# Designing a minibinder against PncC

Target, nicotinamide-nucleotide amidohydrolase PncC from Flavobacteriales: MNSIELQKKLLEYISKSLMSTDETISIVESVTSGCLQLAFSQMPNASLFYKGGMTAYTILEKVRLLNVDREEAEECNCVSENITEVMALNVAKLFESDWSIATTGYCLPIRNSEYKIFAYFSFAYKGEVILTKKLELHPKTQALNAQLYYTEFILGCFKSEINKMLILK

Starting binder, 75 residues: MILDLEDEEFSPFRPVIFDGVTAQLIEAEDNGDTLTLTFRLRKGDGEWKERELVVESLSELASELAELFQDFIAE

Folding the sequences together gives this model.
Amino acid sequence: MNSIELQKKLLEYISKSLMSTDETISIVESVTSGCLQLAFSQMPNASLFYKGGMTAYTILEKVRLLNVDREEAEECNCVSENITEVMALNVAKLFESDWSIATTGYCLPIRNSEYKIFAYFSFAYKGEVILTKKLELHPKTQALNAQLYYTEFILGCFKSEINKMLILK
Amino acid sequence: MILDLEDEEFSPFRPVIFDGVTAQLIEAEDNGDTLTLTFRLRKGDGEWKERELVVESLSELASELAELFQDFIAE
């Protein structure tokens, strides 16, 4: 049995980076279903920067809680760049955080995903989307591994975006 | 020791696609304390270029691959 194990160095780096600027972050996830939230809760001194997060799993909850457009969500099964960006912007408003991360996608190769597995993720900073990207994994990826790979990859990209902001300051 | 890429643990990376770049694991070598992973990457339908990652465990691979993609895209 494999334990869920996140890269300690990466978590420490993100923690130090957020504390160095005295900035906060909130999380909203769908496909990763709590893995990103777990990662942030594992970071040293998380209470100083991690405002909290949510898993918005269904269309209705994304519409109700995050103001996702219902018609758009039904057309794409909640998996699109725009929906991910809306989730990022609105979770940051809900938690009043400087940063946010949002993700939605597929960890099973189903008909709706055209038998592919992929996730969109988006970073928002101070009310603006700064990055929205798509990561696609091989469809033979076991579902839990896909969730963990999405989580670690997104955190790696987040480290890079924080570094860009630190250099500019 | 050269590892068997048909092993299920490597299937997620044959291929991985991010930001218009395809990365495909083509060789994995177990050095005892580290793993050396050779990827080939290309933008769109362009030429393949090879890059290596050295990690202490597969748990580092996703975040290290994220950095590799970003460096490759910036070239």

The site combined a target strand (K133 to L137), the following loop, and a helix bearing Y149, F153 and G156. The binder's first helix lay against the loop, its first strand paired with the target strand, and its second helix covered the target helix.

All structures and binding outcomes here were computed rather than measured. Each trial modified the baseline, meaning the best design so far. Substitutions always refer to the binder, and target residues are marked as such.

## The two binder helices and their surroundings

Trial 1. What E60Q/Q70M did, basically, was leave predicted binding as it was. Position 60 lost its contact with target Q7, while position 70 traded a hydrogen bond to target S160 for packing against target L131, C157 and S160. Contacts near the first helix also shifted. Gains and losses may have cancelled, and the starting design remained the baseline.

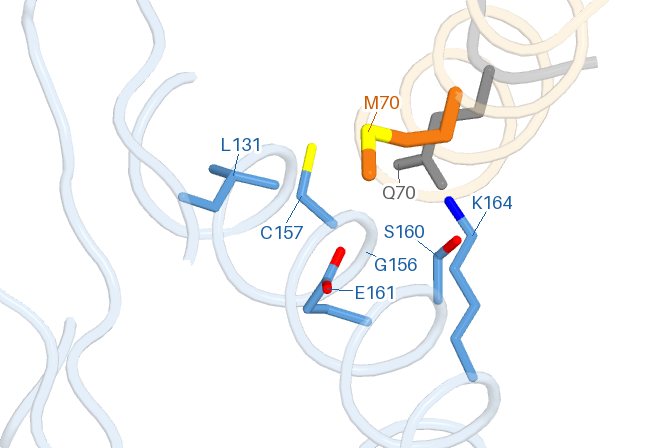
Q70M, with the old side chain in gray, the new in orange, and target residues including L131, C157 and S160 in blue. Dashes in these pictures mark polar contacts in a single prediction; some don't hold up in repeat predictions, and the text doesn't count them.

Trial 2. For D19I/A62S, the predicted effect was strongly unfavorable for binding. D19 had formed a salt bridge with target K133, and A62 had nestled against target Y149, E152 and F153. The variant could not be placed reliably. Losing the charge pair or bringing a hydroxyl against aromatic rings could each have been costly.

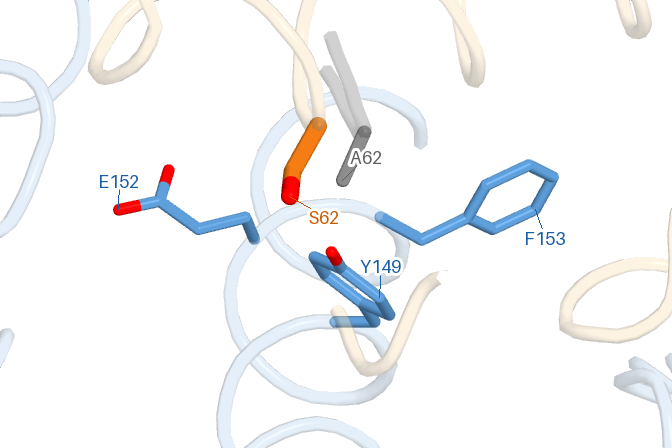
A62S laid onto the baseline pose beside target Y149, E152 and F153.

Trial 3. With R14L/E56S, the modelled association seemed to hold. Leucine rested against target H138 and K140, where arginine had only grazed H138. Position 56 lost a faint contact with target K9, and binder P12 and F13 lost some packing. Neither substitution was kept.

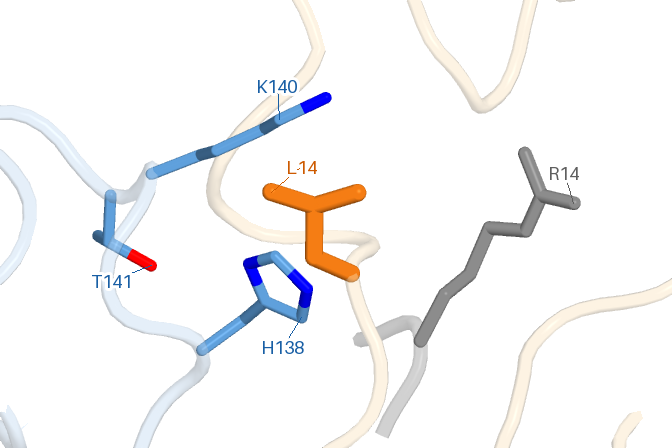
R14L beside target H138, K140 and T141.

Trial 4. What S11M/S63A did was boost predicted binding, giving a new baseline. Methionine packed against target H138 and K140, which serine had scarcely reached. A63 gave up a hydrogen bond to target Q7 and lightly touched its surroundings, including target L10 and G156. The added packing plausibly helped, but neither substitution was tested alone.

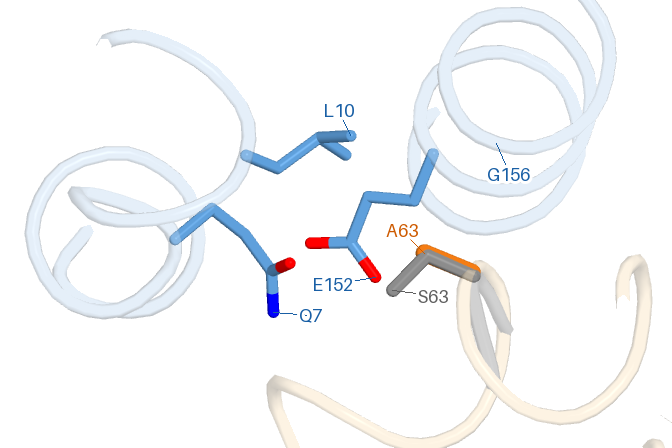
S63A among target Q7, L10, E152 and G156.

## The paired strands and the surface around target F153

Trial 5. The predicted effect of F18M/Q70E on binding was unfavorable. F18 had occupied a pocket formed by target F121, K133, L135 and F153; methionine lost target L135 and gained C157. E70 kept the hydrogen bond to target S160 but sat near target E161. Either poorer pocket fit or repulsion between the acids could explain the decline.

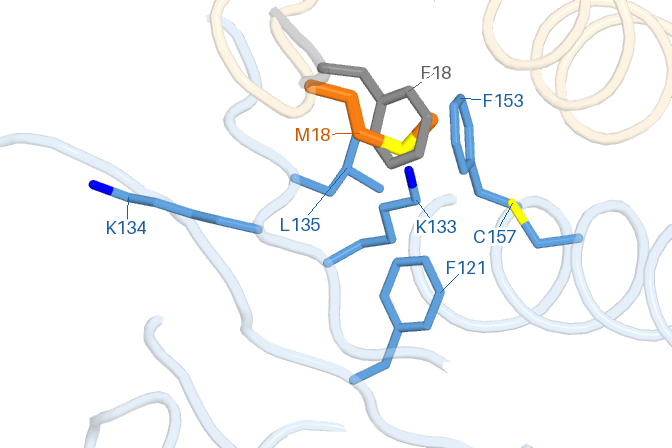
F18M among target F121, K133, L135, F153 and C157.

Trial 6. With F18E/E60W, the modelled association seemed to deteriorate. E18 formed a salt bridge with target K133 as D19 lost its own, and it no longer packed against target F121 or L135. W60 spread over target Q7, L10, E152 and L155. The likely cost was placing a charge in a largely hydrophobic pocket.

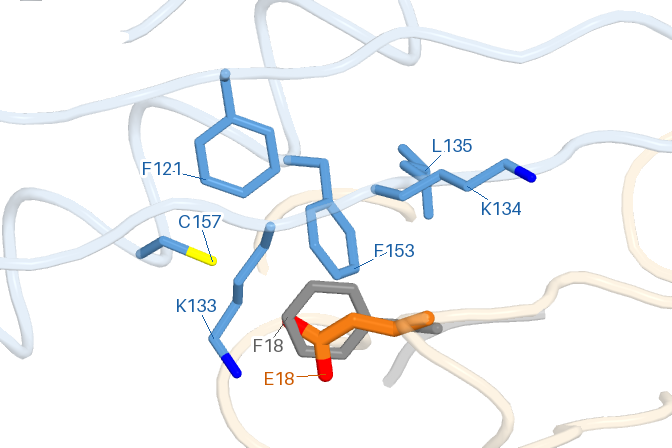
F18E among target F121, K133, L135 and F153.

Trial 7. What A62N/F69K did was sharply reduce predicted binding. A62 had contacted target Y149 and E152, and F69 had leaned on target F153. No dependable arrangement emerged for the variant. Both substitutions put polar groups where nonpolar ones had covered aromatic rings, which probably suited this surface poorly.

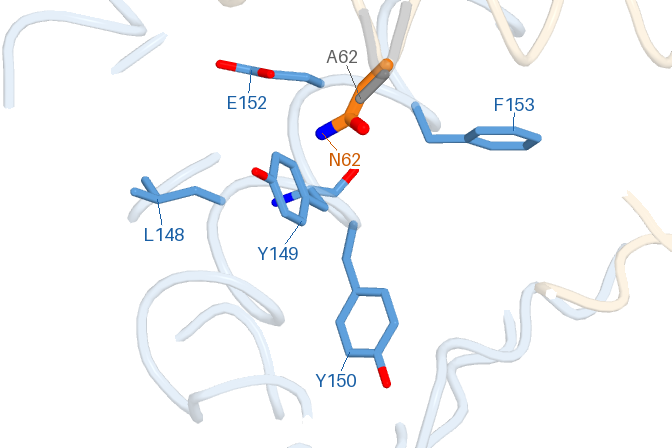
A62N laid onto the baseline pose near target Y149, E152 and F153.

Trial 8. For R14L/I17L, the predicted effect on binding was neutral, and the baseline stood. This time L14 only brushed target H138. L17 retained the packing and backbone hydrogen bond with target E136, consistent with strand pairing being a main-chain interaction.

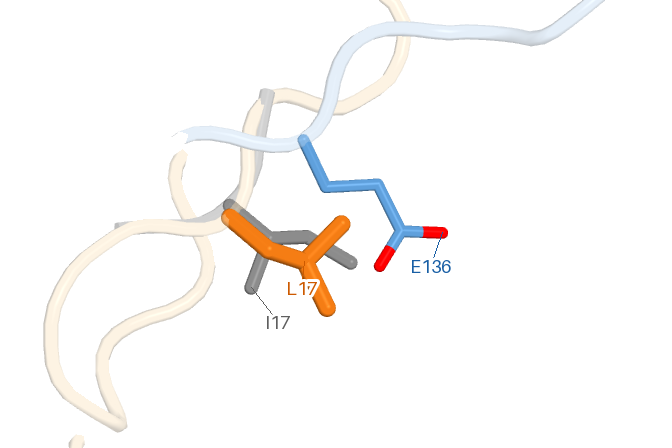
I17L beside target E136.

Trial 9. With P15L/I17K, the modelled association seemed to improve, and both substitutions joined the baseline. Positions 15 and 17 kept their packing and backbone hydrogen bonds with target H138 and E136, respectively, so the contacts did not explain the gain. Removing proline may have relaxed the backbone, or lysine may have complemented the glutamate, although no salt bridge appeared.

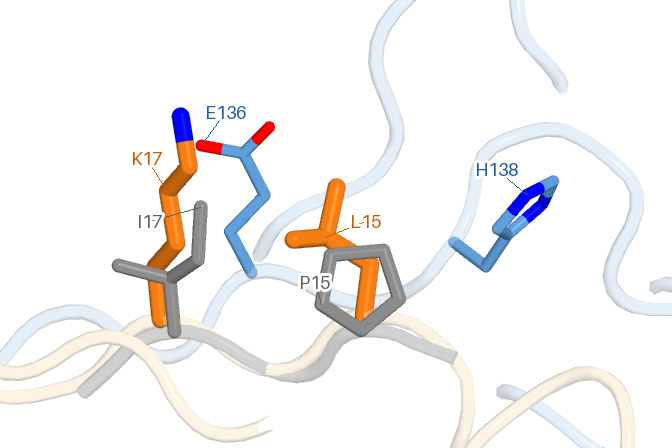
P15L/I17K beside target H138 and E136.

Trial 10. What E60D/A62K did was greatly reduce predicted binding. Position 60 lost its contact with target L6, while K62 still lay against target Y149 and E152. Serine, asparagine and lysine at position 62 had now all accompanied large losses, suggesting a need for a small nonpolar residue, though each came with another substitution.

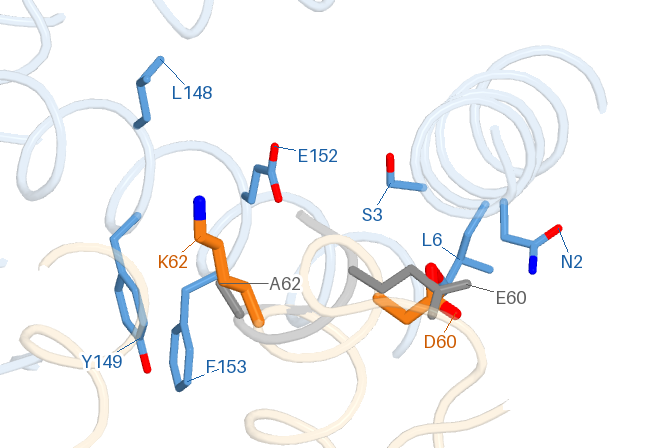
E60D/A62K near target L6, Y149, E152 and F153.

Trial 11. The predicted effect of M11Q/F18V on binding was strongly unfavorable. Q11 kept target K140 but lost H138 and T141. V18 kept target K133 and F153 but lost F121 and L135, presumably because it was too short. New hydrogen bonds from D19 to the backbone of target K134 apparently could not compensate.

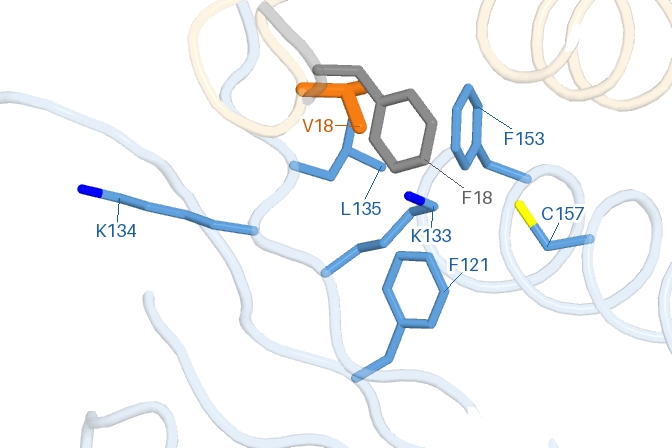
F18V among target F121, K133, L135 and F153.

## Target Y149 and the neighboring surfaces

Trial 12. With E9S/A63K, the modelled association seemed to deteriorate. Position 9 lost its backbone hydrogen bond to target Y149. K63 reached target L10 but approached the like charge of target K159, and binder A66 lost contact with target G156. Repulsion or crowding between the helices may have contributed.

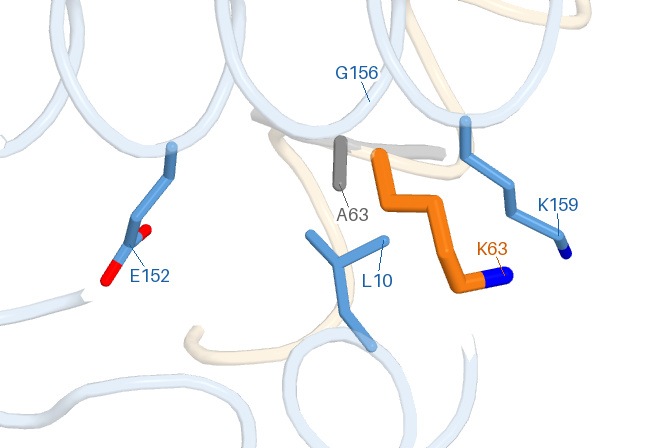
A63K among target L10, E152, G156 and K159.

Trial 13. What P12A/V16T did was strengthen predicted binding, and the pair entered the baseline. A12 preserved proline's contacts with target T141 and Y149. Position 16 exchanged packing against target L137 for packing and a hydrogen bond with target Y149. Threonine resembles valine in shape but adds a hydroxyl, a plausible source of the gain, although A12 may also have contributed.

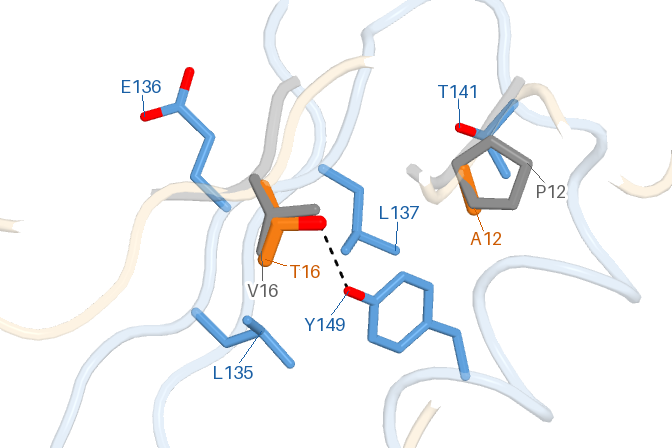
P12A/V16T beside target L137, T141 and Y149.

Trial 14. For L15K/F18Y, the predicted effect on binding was neutral, so neither was kept. K15 maintained the packing and backbone hydrogen bond with target H138. Y18 contacted target F121, K133, L135 and F153 just as phenylalanine had, suggesting that the pocket accepted either aromatic ring.

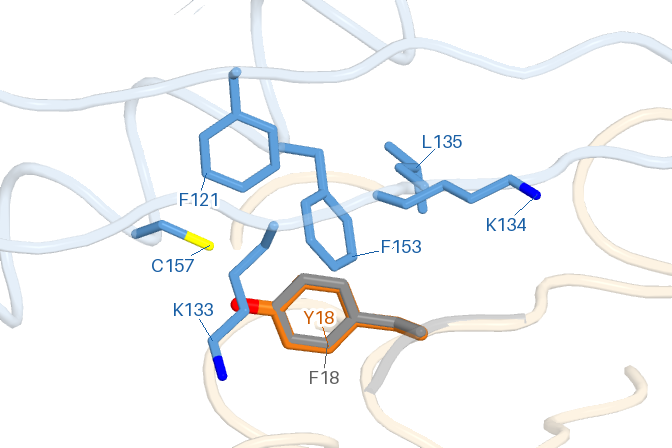
F18Y among target F121, K133, L135 and F153.

## The rim and the first binder strand

Trial 15. With S59D/Q70I, the modelled association seemed to hold, leaving the baseline unchanged. Position 59 went from packing against target E5 to skimming target S3, L6 and E152. I70 replaced the hydrogen bond to target S160 with packing against target C157, again suggesting that this bond was replaceable.

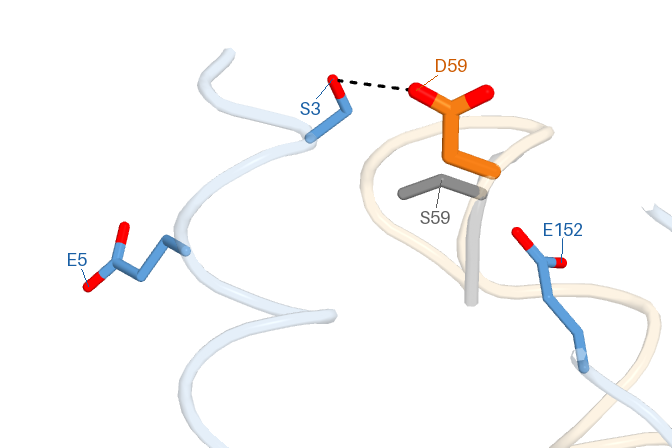
S59D near target S3, E5 and E152.

Trial 16. What T16A/F18M did was weaken predicted binding. Alanine lost the hydrogen bond and packing with target Y149, and methionine again missed target L135. Either loss could have outweighed the backbone hydrogen bonds gained by binder E9 and A12.

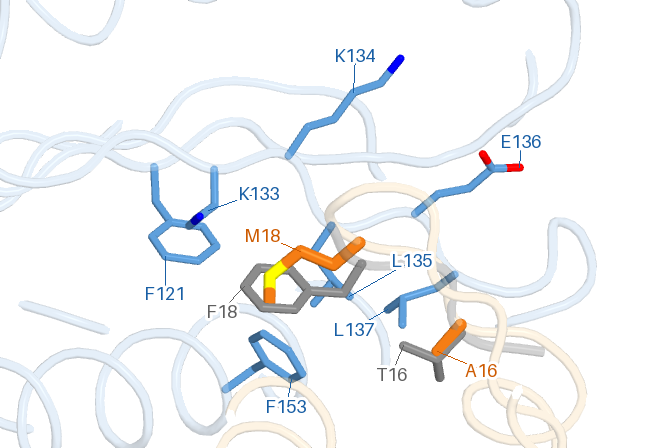
T16A/F18M near target F121, L135, L137 and F153.

Trial 17. The predicted effect of E8Q/E67R on binding was neutral, and the baseline stood. Q8 kept a hydrogen bond to the backbone of target Q142 and added one to that of K140. R67 lost the salt bridge with target K159. These changes were perhaps both minor, or offset each other.

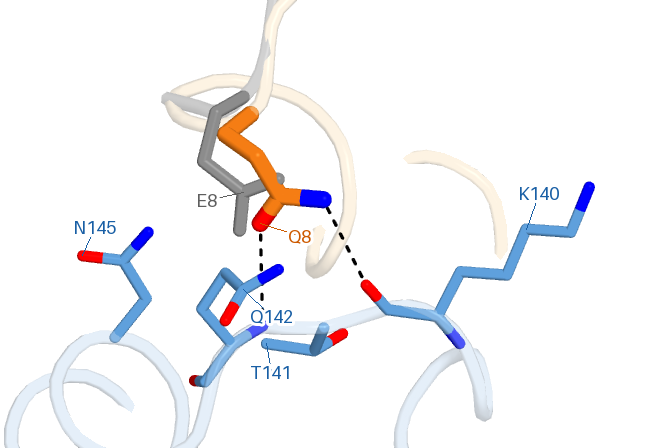
E8Q beside target K140, T141, Q142 and N145.

## The interface as a whole

The best design carried S11M/S63A, P15L/I17K and P12A/V16T. Its predicted binding was far better than that of the starting design, and its interface was modelled with confidence.

Final sequence: MILDLEDEEFMAFRLTKFDGVTAQLIEAEDNGDTLTLTFRLRKGDGEWKERELVVESLSELAAELAELFQDFIAE

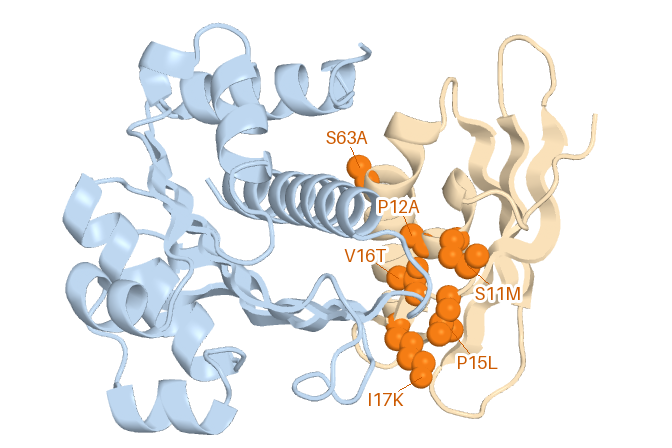
The final complex, with the target in pale blue, the binder in pale orange and the substituted side chains as orange spheres.

Because substitutions came in pairs, preferences at single positions remained inferences. At the core, the predictions favored an aromatic residue at binder position 18, spanning target F121, L135 and F153, and a small nonpolar residue at 62 against target Y149, with A66 and F69 covering target F153. Around that core, they favored methionine at 11 against the target loop, threonine at 16 bonded to target Y149, and alanine at 63. Positions 15 and 17 supplied backbone pairing and accepted several side chains, while rim positions 8, 14, 59, 67 and 70 allowed some variation.

The predictions disfavored nonaromatic replacements at 18, polar or charged residues at 62, and like charges placed beside target K159 or E161.